# Mutating an antibody Fv against UMP kinase

Target, a UMP kinase sequence from Campylobacterota: MGSDLIIKATKVDGIYDKDPNKFKDAKKLDTLSYNDALIGDIEVMDDTAISLAKDNKLPIVVCNMFKKGNLLQVIKHQQGVFSMVK

Starting Fv, heavy chain (HC) and light chain (LC): VH: QVQLVQSGAEVRKPGASVTVSCKTSGYIFTKRRIVWVRQAPGQGLEWMGVILPESGEVYFAQKFKGRVTLTRDTSTSTVFMELSSLRSDDTAIYYCARIYSPGVDYDEEDNSDFWGQGTLVTVSS VL: DIVMTQSPLSLPVTPGEAASISCRSSQSLDEGPIPGLIDWYLQKPGQSPQLLIYLVSNRATGVPHRFSGSGSGTEFTLKISRVEAEDVGVYYCMQRSSDWTFGQGTKVEIK

Computed backbone of the complex, before any changes:
Amino acid sequence: MGSDLIIKATKVDGIYDKDPNKFKDAKKLDTLSYNDALIGDIEVMDDTAISLAKDNKLPIVVCNMFKKGNLLQVIKHQQGVFSMVK
Amino acid sequence: QVQLVQSGAEVRKPGASVTVSCKTSGYIFTKRRIVWVRQAPGQGLEWMGVILPESGEVYFAQKFKGRVTLTRDTSTSTVFMELSSLRSDDTAIYYCARIYSPGVDYDEEDNSDFWGQGTLVTVSS
Amino acid sequence: DIVMTQSPLSLPVTPGEAASISCRSSQSLDEGPIPGLIDWYLQKPGQSPQLLIYLVSNRATGVPHRFSGSGSGTEFTLKISRVEAEDVGVYYCMQRSSDWTFGQGTKVEIK
């Protein structure tokens, strides 16, 4: 069995400190903890899914599904452009 | 337009309980967390806890565990904070707030927070 | 709990003067490439708090460019390049990595 991951496929390259489509200086947050999302109020996905991922120790990968080849690079090689919640 | 409107001032005796309501409007209620913060007279801000309205899941500051209850009513887009076993040092202004949540989805226009107007709770004998 | 310690606690300023408020955390808020979950709030007299800076250095909507934030690890700074009369109030730093904890506040007032 390969590595188990939760994929949050989005329109943006990952988790950002502000809207990357509006601000050229938006910075991608490469890695967050589950509690950064749950308690720290960083929007990743619905809270039930984050809580379940935390309980099962499943990393969440946030990546752009509209960037050509990116989803495959992330899934198969853990490369490409993404943010991770673990 | 996002708005948080709190219930009015309360007076209680030590040992009683109090509930403060926070009615929200202008956004999808279940999409954002609501935090509770209090401020004793002449003092700084103190976080009490947070409710995740979609699931009803709550997280509390350790100081308030066992005394604070956060609930919500999704049909009225309202959050409730109950503080029990009141003491005189619980006299404070209690705020609900929806803070800015950076992250993934930026469908909303503003990088803003929204606070209720505050509710004075006075605990005296 | 992470303790946030602000200095100074009182900051009288002359309009047009620069101001600097520091905030020190009891443990590092850096855990890799992210500088930490730290925000700055202003509470003007008689008002609810309002967000100024989020995630160390990002200005909230409508916040003038005279406000800037910086820092990493255990030390964070809010700077006001030229204080105006409307900037009077109490400034709080706040971290939100696990629980939320506020600094004690820095009262900025015109002298």

Binder residues carry HC or LC, and unprefixed residues belong to the target. Numbering is sequential along each chain, not an antibody scheme. All structures and binding effects here are computed; none are measured.

The site is acidic, with hydrophobic patches. HC CDR3 lies across the target's Ile15–Pro20 and Asp41–Val44 loops, making backbone hydrogen bonds to both. HC Arg33 forms a salt bridge with Asp41, while HC CDR2 reaches Asp47 and Ser51. The LC meets Leu29, Leu32, Asp17 and the helix around Asp36.

## 1. HC S101R + V104I + Y106F

This variant is predicted to bind more tightly than the starting design. In CDR3, HC Arg101 trades serine's hydrogen bond to Asp41 for packing along Asp41, Ile42 and Glu43, an acidic stretch that should suit a cation. HC Ile104 keeps Ile15 but shifts from Thr10 and Val44 toward Lys8 and Glu43. HC Phe106 gives up tyrosine's hydrogen bonds yet covers Tyr16 and Lys18–Pro20. The individual contributions cannot be separated, and all three mutations carry forward.

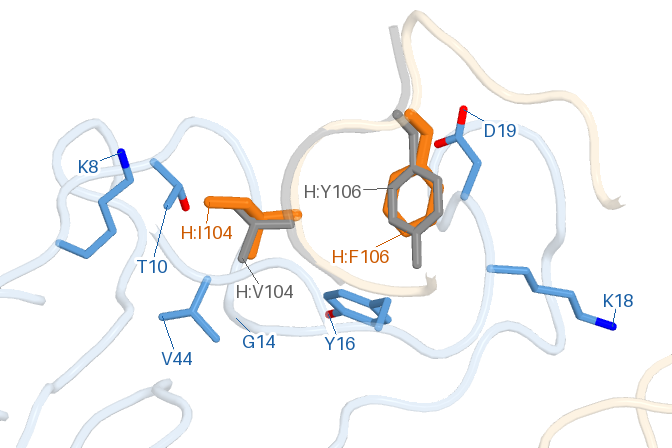
HC V104I + Y106F near Lys8, Thr10, Tyr16 and Lys18, with old side chains gray, new ones orange and target residues blue. Each close-up shows one of several predicted models, with close polar atoms joined by dashes; only those that persist from model to model count as bonds in the text.

## 2. HC R33I + R101N

With these mutations engineered in, the target is predicted to find the binder a far looser partner. HC Arg33, in CDR1, had salt bridges to Asp41 and Asp47 and hydrogen bonds to the Ala37 and Leu38 backbone, none of which an isoleucine side chain can supply. Removing two positive charges from an acidic site is a plausible cause, but the variant yields no reliable model to inspect. Both arginines stay.

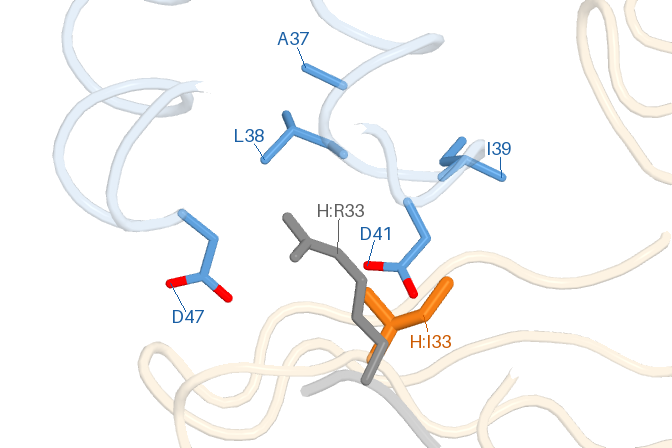
HC R33I with Ala37, Leu38, Asp41 and Asp47.

## 3. LC N58F

The predicted effect of this CDR2 mutation is a looser hold. LC Asn58 hydrogen-bonds to Asp17 and Lys18, whereas phenylalanine only rests against Asp17 and Lys27. This charged edge probably prefers a polar partner, so asparagine stays.

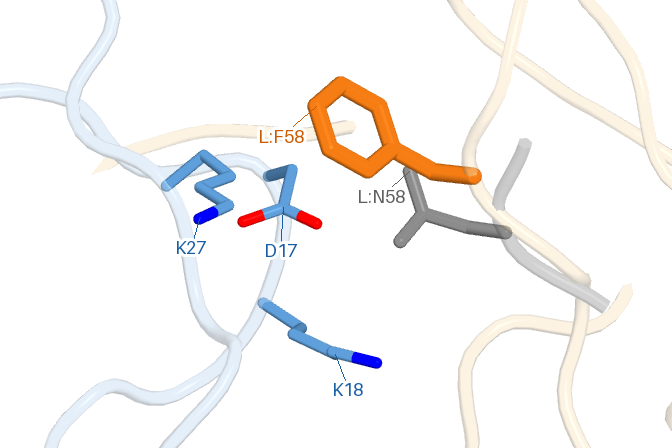
LC N58F beside Asp17, Lys18 and Lys27.

## 4. LC G32P

Applied to the best design so far, this CDR1 mutation is predicted to favor binding. Neither residue touches the target consistently, and HC Ile104 even loses a backbone hydrogen bond to Glu43, so the contacts don't explain the gain. Proline may stiffen the loop in a useful shape. It carries forward.

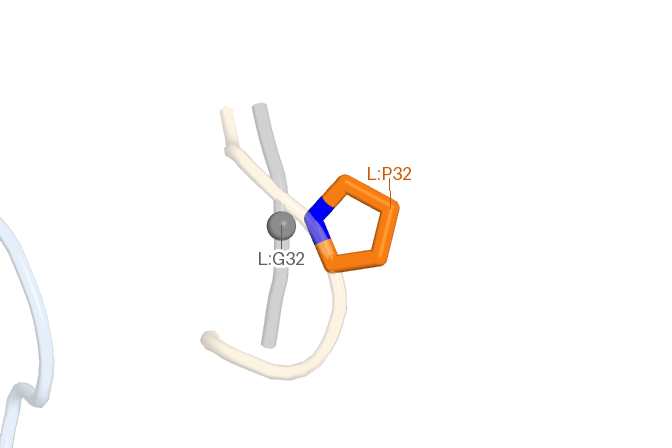
LC G32P, with no target residue close enough to draw.

## 5. HC F106P + LC R96Y

Bearing these CDR3 mutations, the binder is expected to bind much less strongly. Proline removes the ring covering Tyr16 and Lys18–Pro20, and tyrosine replaces an arginine that hydrogen-bonds to the Gly40 backbone. Either could be costly, but the modelled placement is too uncertain to interpret. Neither is kept.

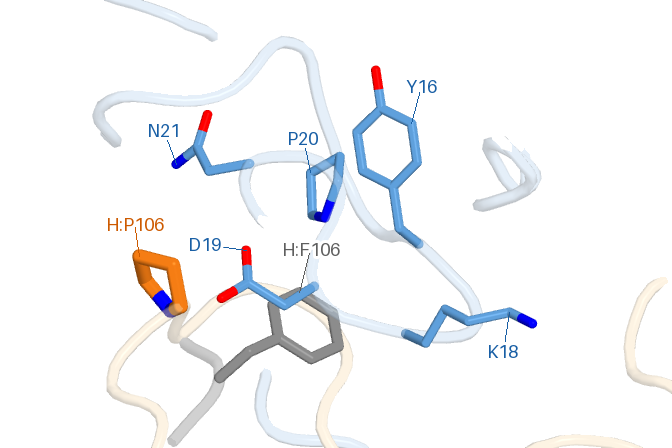
HC F106P next to Tyr16, Lys18, Asp19 and Pro20.

## 6. HC I99D

Taken alone, this variant is predicted to bind about as tightly as the best design so far. HC Ile99, at the base of CDR3, only grazes Asp41, and aspartate likewise just brushes Gly40 and Asp41. The new charge seems too loosely engaged to matter. Isoleucine stays.

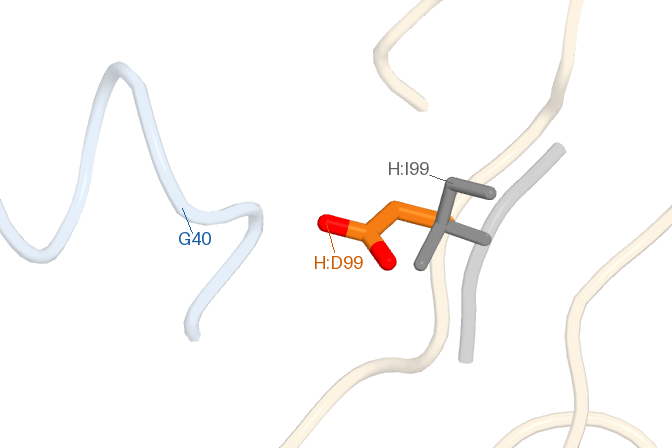
HC I99D near Gly40.

## 7. HC P102V

With this CDR3 mutation, the target is predicted to find the binder a tighter partner. Valine keeps proline's packing on Asp17 and Ile42 and its backbone hydrogen bond with Glu43. Nearby, HC Ile104 gains Val12, while HC Arg101 and LC Leu37 lose Ile42. The contacts offer no clear explanation, though a less constrained backbone might let the loop settle better. Valine carries forward.

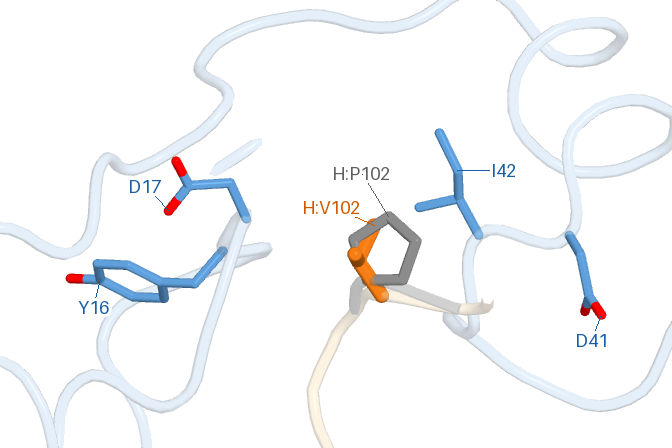
HC P102V with Tyr16, Asp17, Asp41 and Ile42.

## 8. LC E31V + S98N

The computed effect of this pair is a tighter hold. Neither original residue has a stable target contact. Now LC Val31 in CDR1 packs on Leu29 and Leu32, a natural match for a hydrophobic side chain, and LC Asn98 in CDR3 hydrogen-bonds to Asn35. CDR1 engages more broadly too: LC Pro32 makes a backbone hydrogen bond with Asp30, and LC Pro33 meets Lys27 and Leu29. Either mutation could drive the gain, and both carry forward.

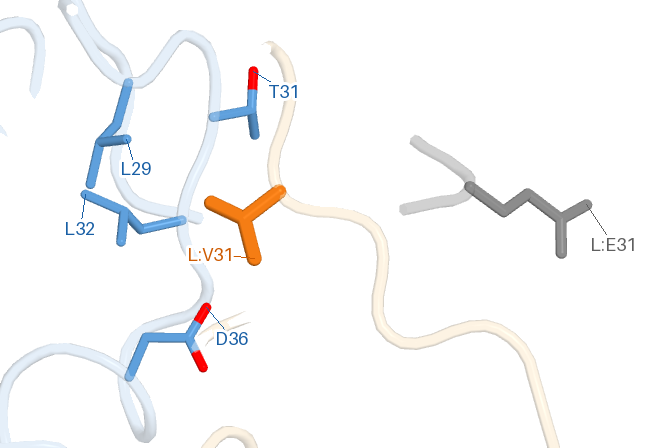
LC E31V near Leu29, Thr31 and Leu32, with the old binder laid onto the new pose.

## 9. HC I99D

Applied to the best design so far, this mutation is predicted to strongly disfavor binding. HC Ile99 now packs against Asp41, so aspartate puts like charges close together. The hydrogen bond from LC Asn98 to Asn35 also disappears. The same mutation looked neutral in variant 6, suggesting that the intervening changes have drawn this position close enough for repulsion to count. Isoleucine stays.

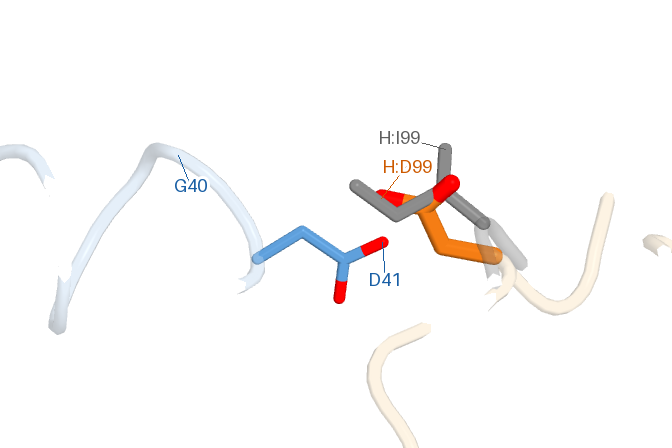
HC I99D beside Gly40 and Asp41.

## 10. LC V31I

Bearing this mutation, the binder is predicted to bind with roughly unchanged strength. Isoleucine retains valine's contact with Leu32 but not Leu29. The patch appears to accept either branched side chain without rewarding extra bulk. Valine stays.

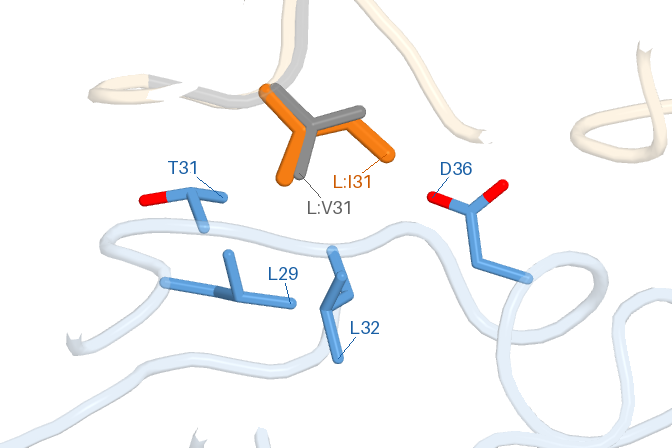
LC V31I with Leu29, Thr31 and Leu32.

## 11. LC R96Q

Taken alone, this variant is predicted to bind less tightly than the best design so far. Glutamine loses arginine's hydrogen bond to the Gly40 backbone and only skims Asp36 and Gly40. HC Arg32 gains a salt bridge to Asp41, apparently without compensating. Arginine's reach and charge probably both suit this helix end, and it stays.

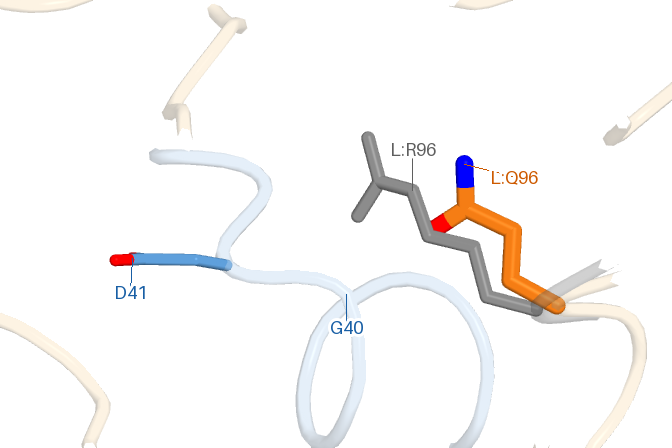
LC R96Q near Gly40 and Asp41.

## 12. HC L52R + Y59V

With this CDR2 pair, the target is expected to find the binder a much looser partner. HC Leu52 packs on Asp47, but arginine hardly reaches it and forms no salt bridge. HC Val59 keeps Ile39 but loses tyrosine's contact with Leu38, and framework HC Trp47 also loses Ile39. Thinner packing on the helix may be responsible, though neither mutation is isolated. Both are dropped.

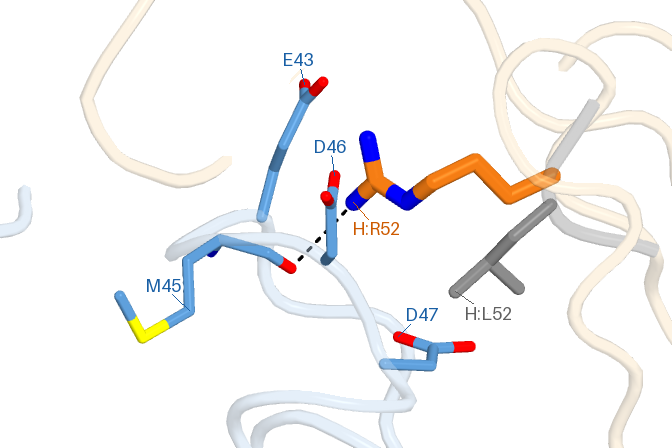
HC L52R near Asp46 and Asp47, with the old binder laid onto the new pose.

## 13. HC F106D

The predicted effect here is a far looser hold. Phenylalanine lies across Tyr16 and Lys18–Pro20, whereas aspartate makes no lasting contact. Together with variant 5, this suggests that the loop needs a broad ring against it, and a negative charge near Asp19 is unlikely to help. Phenylalanine stays.

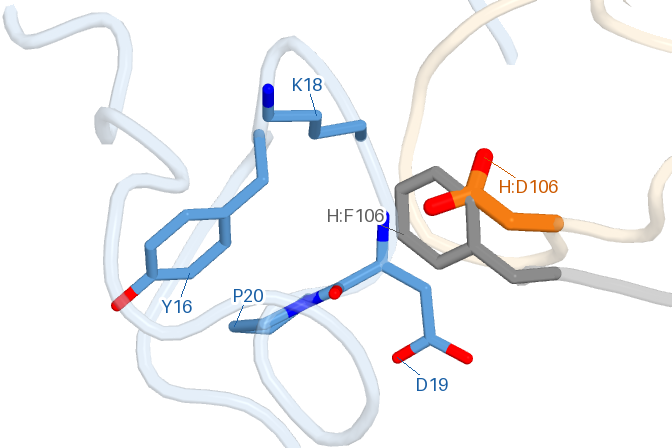
HC F106D with Tyr16, Lys18, Asp19 and Pro20.

## 14. HC S55R + LC R96T + S97L

Applied together, these mutations are predicted to strongly disfavor binding. In CDR2, HC Arg55 turns serine's glancing contact with Thr48 into packing. However, LC Thr96 loses the Gly40 hydrogen bond, and LC Leu97 loses serine's light touch on Asn35 and Asp36. Variant 11 makes the missing LC Arg96 a likely contributor, though perhaps not the only one. None is kept.

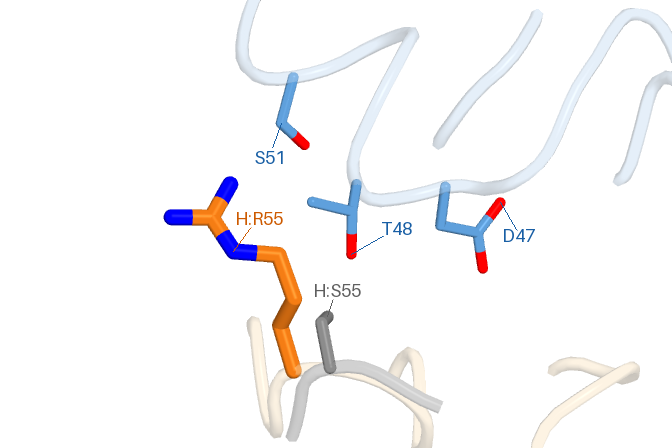
HC S55R beside Asp47, Thr48 and Ser51.

## 15. HC L52T + LC V31A + N58G

Bearing these mutations, the binder is predicted to bind far less strongly. HC Thr52 swaps packing on Asp47 for a hydrogen bond. LC Ala31 loses Leu29 and scarcely reaches Leu32, while LC Gly58 forfeits the hydrogen bonds to Asp17 and Lys18. The LC losses fit variants 3 and 10, but the cost cannot be apportioned. All three are dropped.

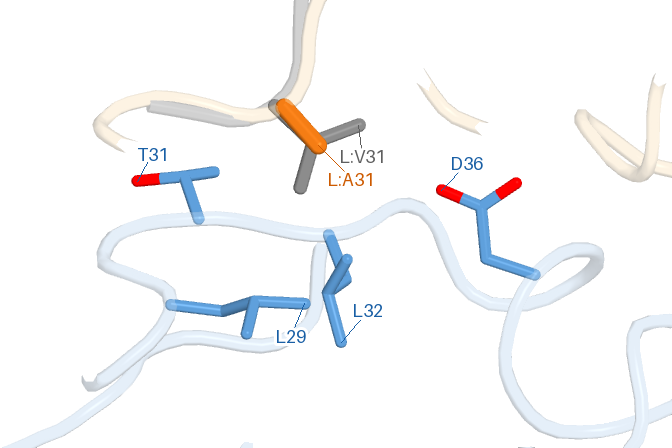
LC V31A near Leu29, Thr31 and Leu32.

## 16. HC G103T

Taken alone, this variant is expected to bind far less tightly than the best design so far. HC Gly103 makes a backbone hydrogen bond with Tyr16, which threonine loses. Its neighbors suffer too: HC Val102 loses Asp17, and HC Ile104 loses packing on Glu43 and Val44. CDR3 probably needs glycine's small size or backbone freedom to fit between the target loops, so glycine stays.

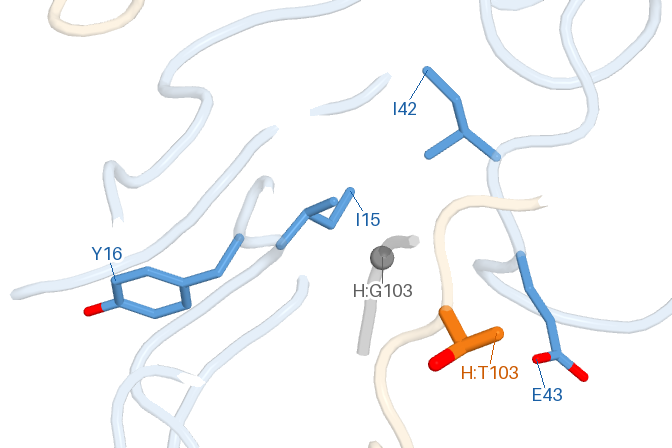
HC G103T among Ile15, Tyr16, Ile42 and Glu43.

## The final design and what the target wants

The best design overall is variant 8, carrying HC S101R + P102V + V104I + Y106F and LC E31V + G32P + S98N. Its interface is confidently modelled, and it is predicted to bind far better than the start.

Final sequence: VH: QVQLVQSGAEVRKPGASVTVSCKTSGYIFTKRRIVWVRQAPGQGLEWMGVILPESGEVYFAQKFKGRVTLTRDTSTSTVFMELSSLRSDDTAIYYCARIYRVGIDFDEEDNSDFWGQGTLVTVSS VL: DIVMTQSPLSLPVTPGEAASISCRSSQSLDVPPIPGLIDWYLQKPGQSPQLLIYLVSNRATGVPHRFSGSGSGTEFTLKISRVEAEDVGVYYCMQRSNDWTFGQGTKVEIK

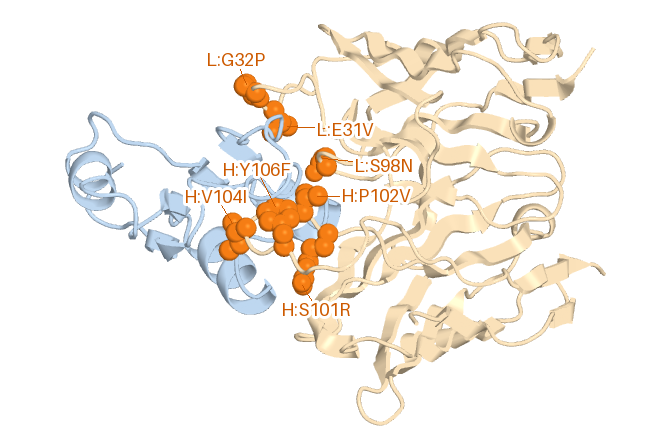
The final complex, with the target pale blue, the binder pale orange and side chains that differ from the start as orange spheres.

The predictions favor an HC CDR3 that hydrogen-bonds to the backbones of Tyr16 and Glu43, with valine at HC 102, glycine at HC 103 and an aromatic ring at HC 106. Around Gly40 and Asp41 they favor arginine, most clearly at LC 96 and, from combined mutations only, at HC 33 and HC 101.

At the edges, they favor valine or isoleucine at LC 31 against the leucine patch, proline at LC 32, and asparagine at LC 58 for Asp17 and Lys18. Less certainly, they support LC Asn98 facing Asn35, HC Ile104 against Ile15 and HC Tyr59 over Leu38 and Ile39.

They disfavor aspartate at HC 106, or at HC 99 once that position packs on Asp41, as well as added bulk at HC 103 and a hydrophobic ring at LC 58. Nor does adding arginine near this acidic surface guarantee a predicted gain: the side chain probably has to reach a suitable partner without sacrificing existing packing.